The target is a bacterial SnoaL-like domain-containing protein.

Target sequence: MTDKLSDEQLAQLFAKQEITERLAAYCRAMDRIDLDLARSVFHPDAVLDYGAMFTGSTDEFAEFIGAVHPAFEGHVHHLGSIGINVHGDEAGSEAYVISRLRSRMDDGTFSDFVSYGRYVDEWQRRQGIWRISRRHYLHVLDETRPITAPAFPAGGSRDRNDPVYGALERPGKQNS

Starting antibody Fv, with heavy and light chains each numbered sequentially: VH: QVQLLESGAELARPGASVKLSCKASGYDFTVYQMQWVRQRPGQGLEWIGAISIFYDLKRYSQKFKGKATLTADTSSSTASMQLSSLASEDSAVYYCARVSLKSHYWGQGTSVTVSS VL: DIQMTQSPSSLSASLGGKVTITCKANQDIRKFLAWYQHKPGKGPRLLIYYADRLASGISSRFSGSGSGRDYSFSISNLEPEDAATYYCLQSGGQAATFGGGTKLEIK

Structure prediction before any mutation:
């Protein structure tokens, strides 16, 4: 091709890609209750601000997830639109998210809590790694839905036995 | 700094109901679930149930469904457990606990005695 | 509810020794298992969480291991204050379940 990207343009592209994958890793961590992966998305000193629902550290948030989320039947976090601005070793982002948390009811049916929100995040690059320094979750709207009978059993697993870990780590390549 | 103050001892007749309370302070009451545990004399710990205030969800051990009813009042930061249809085997010390994955805080315990 | 089988129910050991206690679940609990120490007149004390992580302020003499349905807990270099009853607690299902407990005596 005739034009090549500047070093600054390349750095912007790599930063935006890493931030996007880190946001996806957060959703993967929530859905598989992978607390180490969840913590890895944030700097150790990050502040997570979910408004009146929660304000605290990365460790406190992981503690909450690990104590409460195993009891759900299932959960899905789905990212939508993502915008990212990068300035040197700092960045800001907005990501829309739909989360669905399924609970089993006493009569054998299910109830789904569905939440629509936005992650408004501040990022810092430290020692070559982009992580969130401040997470601001903004609730937009929600609904609760009764579910009488799911048509299909869930695939995969809500732990590190899920096939995604093999697929992302090393899909068959032998080092040598 | 985190404190859980349980209500006082209860003496009840068979068939009665009692309501035990657990007032929380020193943390965000809505973020952490409150668990209830009992220990009968000479027996091990039994998990009764939990209330997740953030999700407004209640979970019960199968043994305690219909026996225990968990509630929470966010305005007073108080979790409560009602025990119904009391029998002699319900005589025990009942604990509330704020439990996260790697930390825990326990109330001092409430003694319930059911006597004929 | 998930059933927990804790073994042994009681145990005697010497100062400076090592003991191992096991808990087996009747289904996969994905390492959501804690170990508690309980002494008369005190509330239970968390020792190990997530099967193998030390709780805050707990000595490295305590350790845990396991995955799936099978979990172990050990105390090394036994001290007199380790005399207590020990419980596992699973939190991998909708309802949590304690193991039956292990009473440890120090000779």
């Amino acid at each position: 091709m005739t034009d090549k990207l500047s070093d600054e343009q390349l750095a912007q592209l790599f930063a935006k890609q890493e931030i996007t994958e880190r946001l996806a890793a957060y959703c993967r961590a929530m859905d598989r209750i992978d607390l180490d992966l969840a913590r890895s998305v944030f700097h150790p000193d990050a502040v997570l601000d979910y408004g009146a629902m929660f304000t605290g550290s990365t460790d406190e948030f992981a503690e909450f997830i690990g104590a409460v989320h195993p009891a759900f039947e299932g959960h899905v976090h789905h990212l939508g639109s993502i915008g990212i601005n990068v300035h040197g070793d700092e960045a800001g982002s907005e990501a829309y998210v739909i989360s669905r948390l399924r609970s089993r009811m006493d009569d054998g049916t299910f109830s789904d809590f569905v939440s629509y929100g936005r992650y408004v995040d501040e990022w810092q690059r430290r020692q070559g790694i982009w992580r969130i320094s401040r997470r601001h979750y903004l609730h937009v709207l929600d609904e609760t839905r009764p579910i009488t009978a799911p048509a299909f059993p869930a695939g995969g697993s809500r732990d590190r036995n899920d096939p995604v870990y093999g697929a992302l780590e090393r899909p068959g390549k032998q080092n040598s | 700094q985190v404190q859980l103050l349980e209500s006082g001892a209860e003496l009840a007749r068979p068939g009665a109901s009692v309501k035990l309370s657990c007032k929380a302070s020193g943390y965000d009451f809505t973020v952490y679930q409150m668990q209830w545990v009992r220990q009968r004399p000479g027996q091990g710990l039994e998990w009764i149930g939990a209330i997740s205030i953030f999700y407004d969800l209640k979970r019960y051990s199968q043994k305690f469904k219909g026996k225990a009813t968990l509630t929470a009042d966010t305005s007073s930061s108080t979790a409560s457990m009602q025990l119904s249809s009391l029998a002699s085997e319900d005589s025990a010390v009942y604990y509330c606990a704020r439990v996260s994955l790697k930390s825990h805080y326990w109330g001092q315990g409430t003694s319930v005695t059911v006597s004929s | 509810d998930i059933q927990m089988t804790q073994s042994p129910s009681s145990l005697s050991a010497s100062l400076g020794g090592k003991v191992t206690i096991t808990c087996k679940a009747n289904q996969d609990i994905r390492k959501f298992l804690a170990w508690y120490q309980h002494k008369p007149g005190k509330g239970p004390r968390l020792l190990i969480y997530y099967a193998d992580r030390l709780a805050s302020g707990i000595s490295s003499r305590f350790s845990g291991s396991g995955s799936g349905r099978d979990y172990s807990f050990s105390i090394s270099n036994l001290e007199p204050e380790d005399a207590a009853t020990y419980y596992c607690l699973q939190s991998g299902g909708q309802a949590a379940t304690f193991g039956g407990g292990t009473k440890l005596e120090i000779k």

Every structure and binding effect described here is a computational prediction, not a measurement.

The first mutant changes heavy Leu57 to Phe and light Ala96 to Ser, and the predicted outcome is a large gain of affinity. In CDR-H2, Leu57 rests against target Phe72, while the broader Phe ring also covers target Ala71. Neither residue at light 96, in CDR-L3, holds a steady contact, and light Gln94 stops packing against target Arg104. The wider hydrophobic contact is the likelier cause, though the replacements are not tested separately. This mutant becomes the parent.

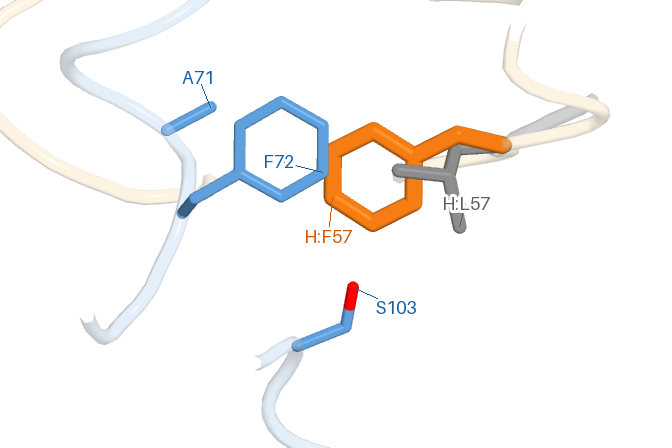
Heavy Leu57 to Phe beside target Ala71, Phe72 and Ser103, with the old side chain gray, the new one orange and target residues blue. Throughout, dashed lines are the polar contacts of just the one model drawn; the discussion ignores those that don't recur across predictions.

Heavy Tyr55 to Phe with heavy Phe57 to Leu is predicted to be strongly unfavorable for binding. In the parent, Tyr55 of CDR-H2 lies among target Phe64, Val68, His69, Phe72 and Leu101 and hydrogen bonds to His69. The mutant cannot be placed reliably on the target. Losing both the Tyr hydroxyl and the ring at 57 may undermine this loop's hold, and the parent stays.

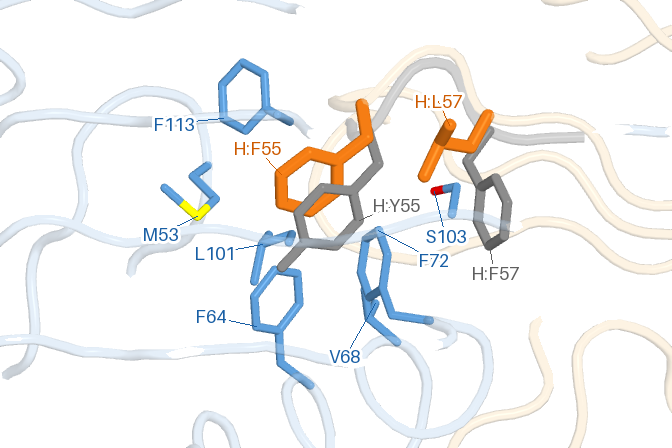
Heavy Tyr55 to Phe and Phe57 to Leu, with target Phe64, Val68, Phe72 and Leu101.

For heavy Phe57 to Arg with heavy Lys102 to Arg, modelling suggests much poorer binding. Arg57 still lies against target Ala71 and Phe72 and adds hydrogen bonds to the Ala71 backbone and target Ser103. In CDR-H3, Arg102 touches target Glu63 but lacks the salt bridges Lys makes to it and to target Asp59. Heavy Tyr55 also loses target Phe64. New hydrogen bonds need not mean a better design, and both replacements are dropped.

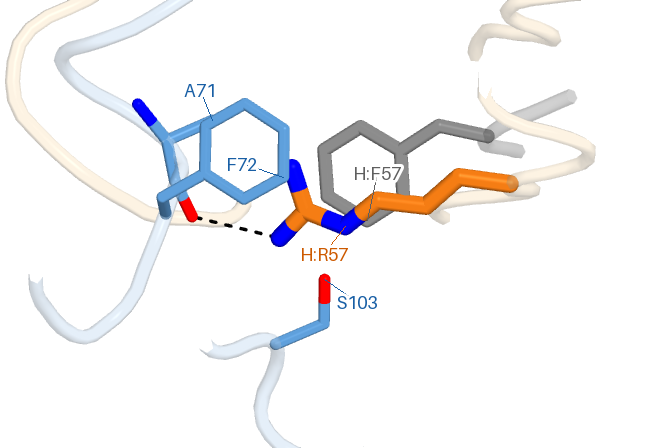
Heavy Phe57 to Arg, with target Ala71, Phe72 and Ser103.

Relative to the parent, heavy Phe57 to Trp with heavy Val99 to Glu greatly weakens the predicted association. No dependable model of the complex emerges. Trp may be too bulky for the spot Phe fills, while Glu puts a charge where Val, in CDR-H3, only grazes target Ala67. Either could be responsible, and neither is kept.

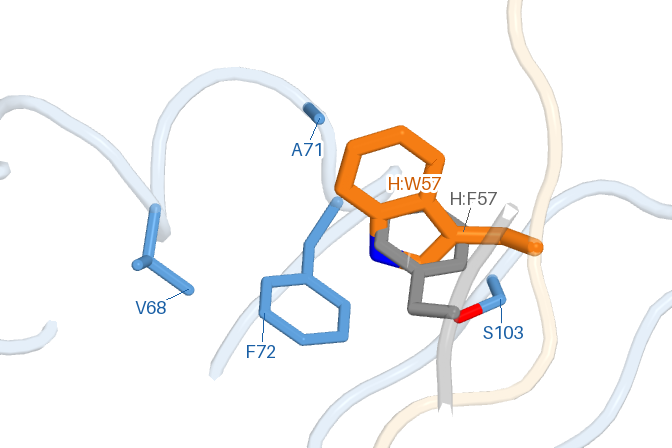
Heavy Phe57 to Trp, with target Val68, Ala71, Phe72 and Ser103.

Light Gly92 to Leu is computed to be a sharply affinity-reducing change. This CDR-L3 glycine just brushes target Pro70, and with Leu the binding geometry becomes uncertain. There may be no room for a side chain, or the loop may need glycine's backbone freedom. Gly92 stays.

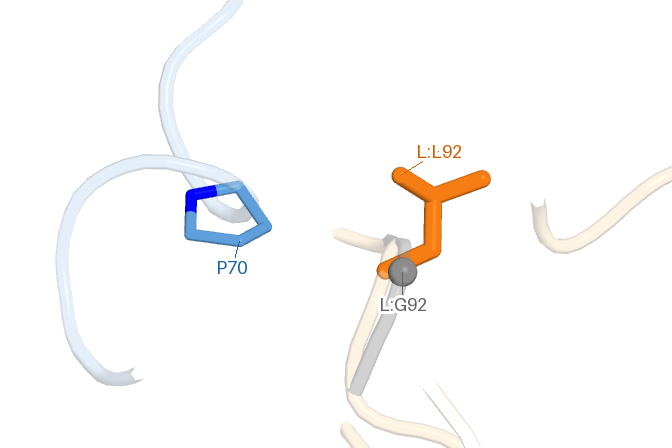
Light Gly92 to Leu, with target Pro70.

Light Gln94 to Tyr against the parent is roughly a tie in predicted binding. In CDR-L3, Gln hydrogen bonds to the backbone of target Arg104, whereas Tyr leans on that residue and bonds to target Asp106. Heavy Lys65, in the framework, gains a bond to the Asp106 backbone, but heavy Tyr55 loses its contact with target Phe64 and its bond to target His69. Gains and losses seem to cancel, and the parent is retained.

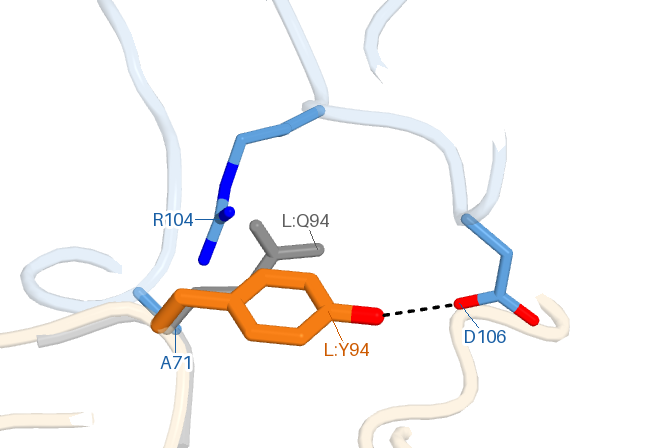
Light Gln94 to Tyr, with target Ala71, Arg104 and Asp106.

For heavy Lys102 to Arg alone, the prediction is essentially no change in affinity. Arg again touches target Glu63 without the salt bridges to Asp59 and Glu63, so these seem to contribute little, perhaps because water competes for the charges. This also points to heavy Arg57 as the main liability in the earlier double Arg mutant. The parent is unchanged.

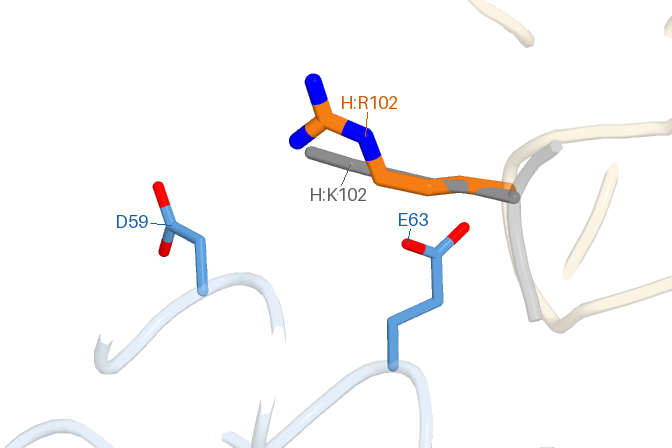
Heavy Lys102 to Arg, with target Asp59 and Glu63.

Heavy Tyr55 to Phe with heavy Phe57 to Ile has a very unfavorable predicted effect. As with Leu at 57, the mutant finds no trustworthy position on the target. Branched Ile probably cannot match a flat ring against target Ala71 and Phe72, but the missing hydroxyl at 55 again confounds the comparison. Both are discarded.

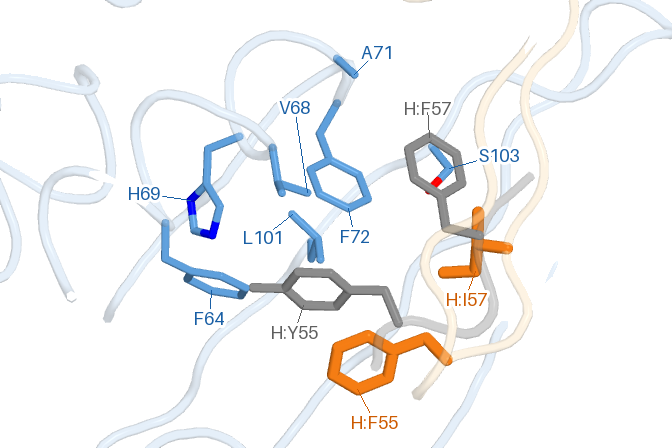
Heavy Tyr55 to Phe and Phe57 to Ile, laid onto the parent's pose, with target Phe64, His69, Ala71 and Phe72.

Modelling heavy Leu101 to Gly with heavy Ser103 to Leu suggests poorer binding. In CDR-H3, Leu101 packs against target Glu63 and Gly66 and forms a backbone hydrogen bond with Glu63, which Gly hardly reaches. Leu103 makes no lasting contact, where Ser skims Glu63. Stripping the side chain from 101 probably costs packing and loosens the loop, so the parent stands.

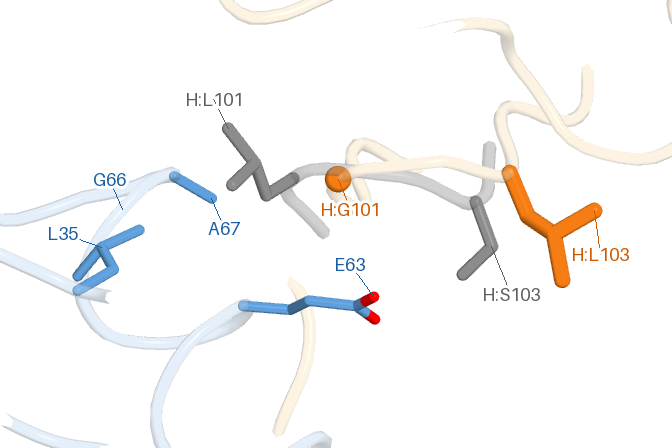
Heavy Leu101 to Gly and Ser103 to Leu, with target Leu35, Glu63, Gly66 and Ala67.

Compared with the parent, heavy Lys102 to Ser with light Gly93 to Lys strengthens the predicted association. Ser trades the salt bridges for hydrogen bonds to target Glu63 from both its backbone and its hydroxyl. Light 93, in CDR-L3, only skims target Pro70 and Ala71 as either Gly or Lys. A short donor may hold the carboxylate better than a long, flexible one, though Lys93 could also contribute. Both replacements pass into the new parent.

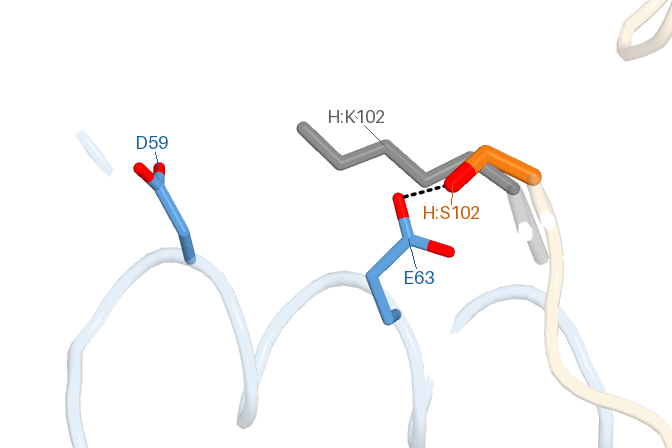
Heavy Lys102 to Ser, with target Asp59 and Glu63.

Heavy Val31 to Tyr with light Arg30 to Leu is strongly affinity-reducing in the model. In CDR-H1, Val31 fits against target Phe54 and Phe64, but Tyr meets target Met53 instead. In CDR-L1, Leu30 lies against target Arg158 and Asp159 but cannot make Arg's hydrogen bonds to the backbones of target Pro70 and Arg158. Heavy Tyr55 loses Phe64, and heavy Leu101 its bond to target Glu63. Either replacement could disturb the fit, and neither goes forward.

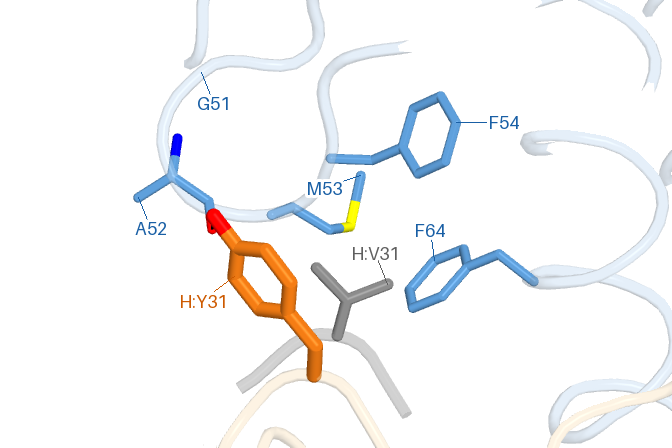
Heavy Val31 to Tyr, with target Met53, Phe54 and Phe64.

With heavy Phe57 to Trp alone, the predicted advantage lies firmly with the parent. Phe now rests on target Ala71, Phe72 and Ser103, while Trp once more leaves the complex unresolved. Trp does this without heavy Glu99, which suggests a size limit at this site. Phe57 stays.

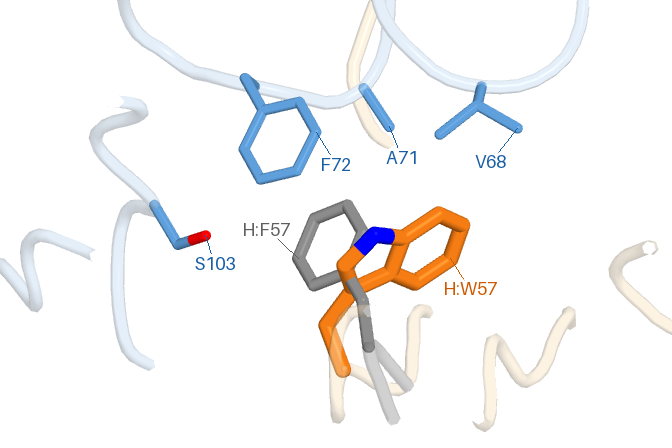
Heavy Phe57 to Trp, with target Val68, Ala71, Phe72 and Ser103.

Heavy Tyr55 to Phe with light Lys93 to Gly gives a predicted loss of affinity. Phe55 loses the hydrogen bond to target His69 and trades the surrounding hydrophobic cluster for target Met53. Heavy Gln33 loses target Val68, while the contacts at light 93 stay slight. The hydroxyl plausibly holds the ring in place, although the reversion at 93 may share the cost. The parent is kept.

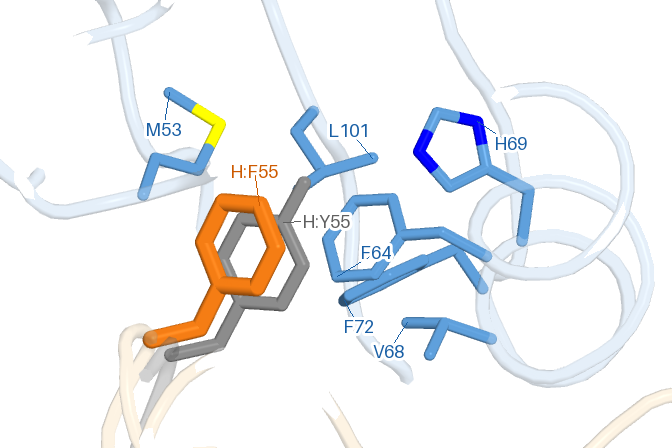
Heavy Tyr55 to Phe, with target Met53, Phe64, Val68, His69 and Phe72.

Light Arg30 to Asn is computed to be highly unfavorable. Asn keeps the bond to the target Arg158 backbone and the contact with target Asp159, but no longer bonds to target Pro70. Light Asp28 gains a bond to target Asn161, while heavy Val31, Gln33 and Lys65 each lose packing. Arg's reach apparently outweighs its nearness to the like charge of Arg158, and it stays.

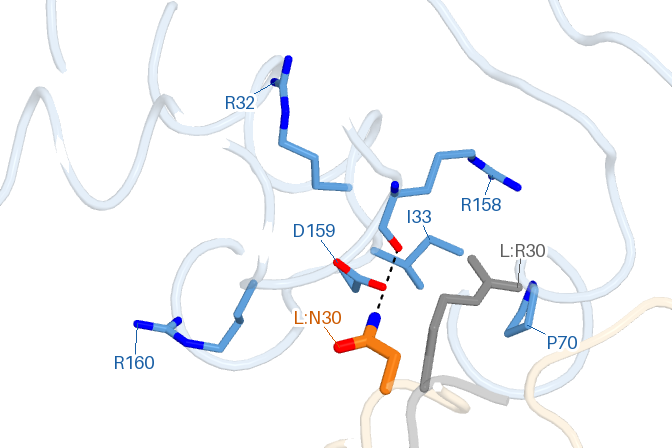
Light Arg30 to Asn, with target Pro70, Arg158 and Asp159.

For heavy Ser102 to Arg with light Arg53 to Val, the calculation suggests far poorer binding. Arg102 forms a salt bridge with target Asp59, but the hydrogen bonds to target Glu63 from heavy 102 and 101 disappear, and heavy Phe57 loses target Ala71. In CDR-L2, Val53 forfeits the salt bridge to target Asp36. The cost cannot be divided between the replacements, and both are set aside.

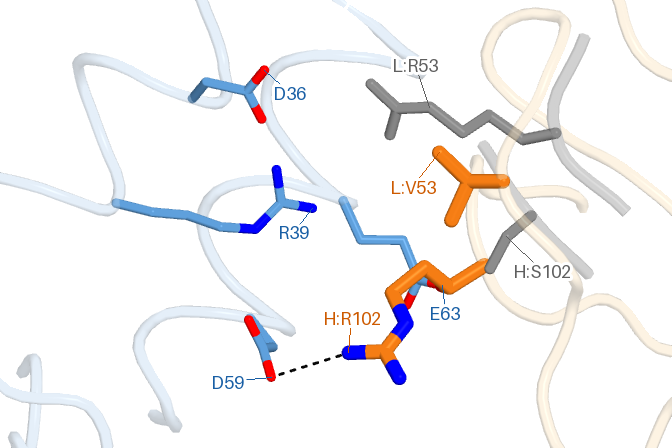
Heavy Ser102 to Arg and light Arg53 to Val, with target Asp36, Asp59 and Glu63.

Relative to the parent, heavy Leu101 to Phe strengthens the modelled association. Phe keeps the packing on target Glu63 and Gly66, adds backbone hydrogen bonding with Glu63 and reaches target Leu35. Heavy Tyr32 and Ser100 also settle against Glu63. The ring seems to fill hydrophobic space that Leu leaves open, and this mutant becomes the parent.

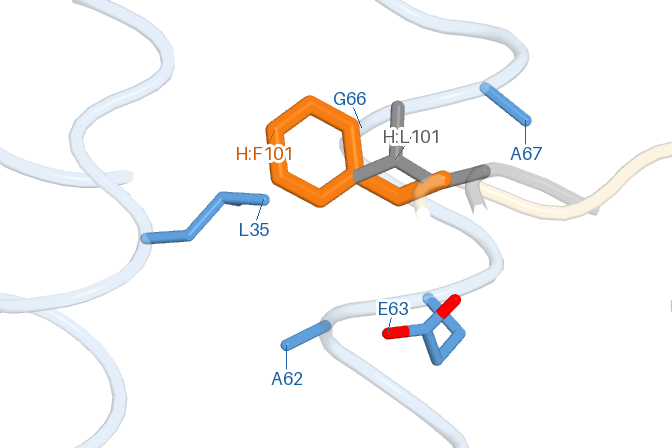
Heavy Leu101 to Phe, with target Leu35, Glu63, Gly66 and Ala67.

Heavy Ser102 to Asp is predicted to be a severely affinity-reducing change. Asp sets a negative charge beside target Glu63 and loses Ser's hydrogen bonds to it. Heavy Ser100 and Phe101 lose bonds to Glu63 too, so repulsion probably unsettles the whole loop. Ser102 is kept.

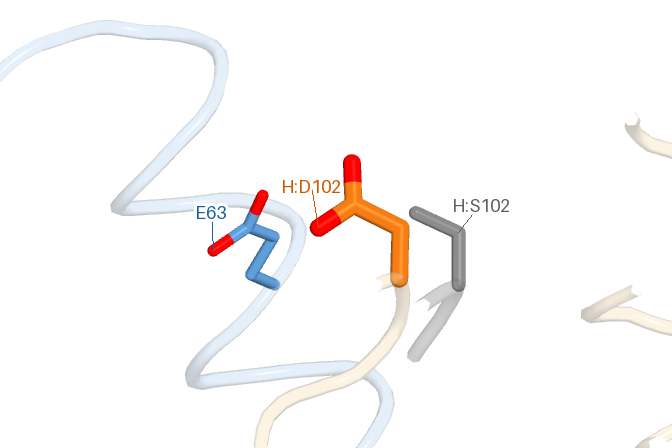
Heavy Ser102 to Asp, with target Glu63.

The best design carries heavy Leu57 to Phe, Leu101 to Phe and Lys102 to Ser, with light Gly93 to Lys and Ala96 to Ser. Its interface is modelled with confidence, and it is predicted to bind far better than the starting antibody.

Final sequence: VH: QVQLLESGAELARPGASVKLSCKASGYDFTVYQMQWVRQRPGQGLEWIGAISIFYDFKRYSQKFKGKATLTADTSSSTASMQLSSLASEDSAVYYCARVSFSSHYWGQGTSVTVSS VL: DIQMTQSPSSLSASLGGKVTITCKANQDIRKFLAWYQHKPGKGPRLLIYYADRLASGISSRFSGSGSGRDYSFSISNLEPEDAATYYCLQSGKQASTFGGGTKLEIK

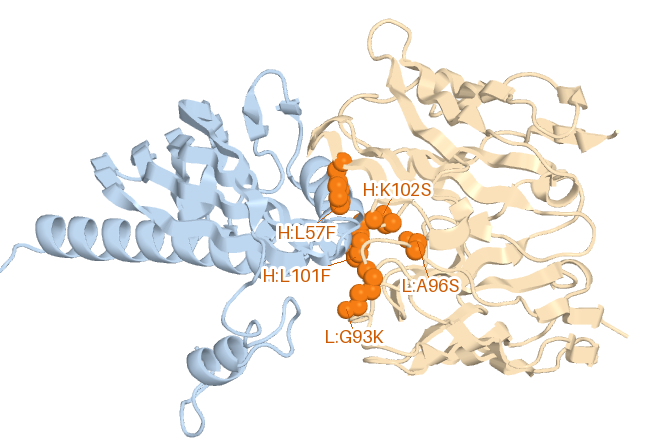
The final complex, with the target pale blue, the binder pale orange and side chains that differ from the start as orange spheres.

Against this target, the predictions favor well-fitted aromatic side chains: Tyr at heavy 55 for the cluster around target His69, Phe at heavy 57 over target Ala71 and Phe72, and Phe at heavy 101 toward target Leu35. They favor hydrogen bond donors around target Glu63, including Ser at heavy 100 and 102, and a long Arg at light 30 reaching target Pro70. Compact Val at heavy 31 and Arg at light 53, paired with target Asp36, look worth keeping, though neither is tested alone. The predictions argue against Trp or Arg at heavy 57, removing the hydroxyl at heavy 55, bulk at light 92, and an acidic side chain at heavy 102.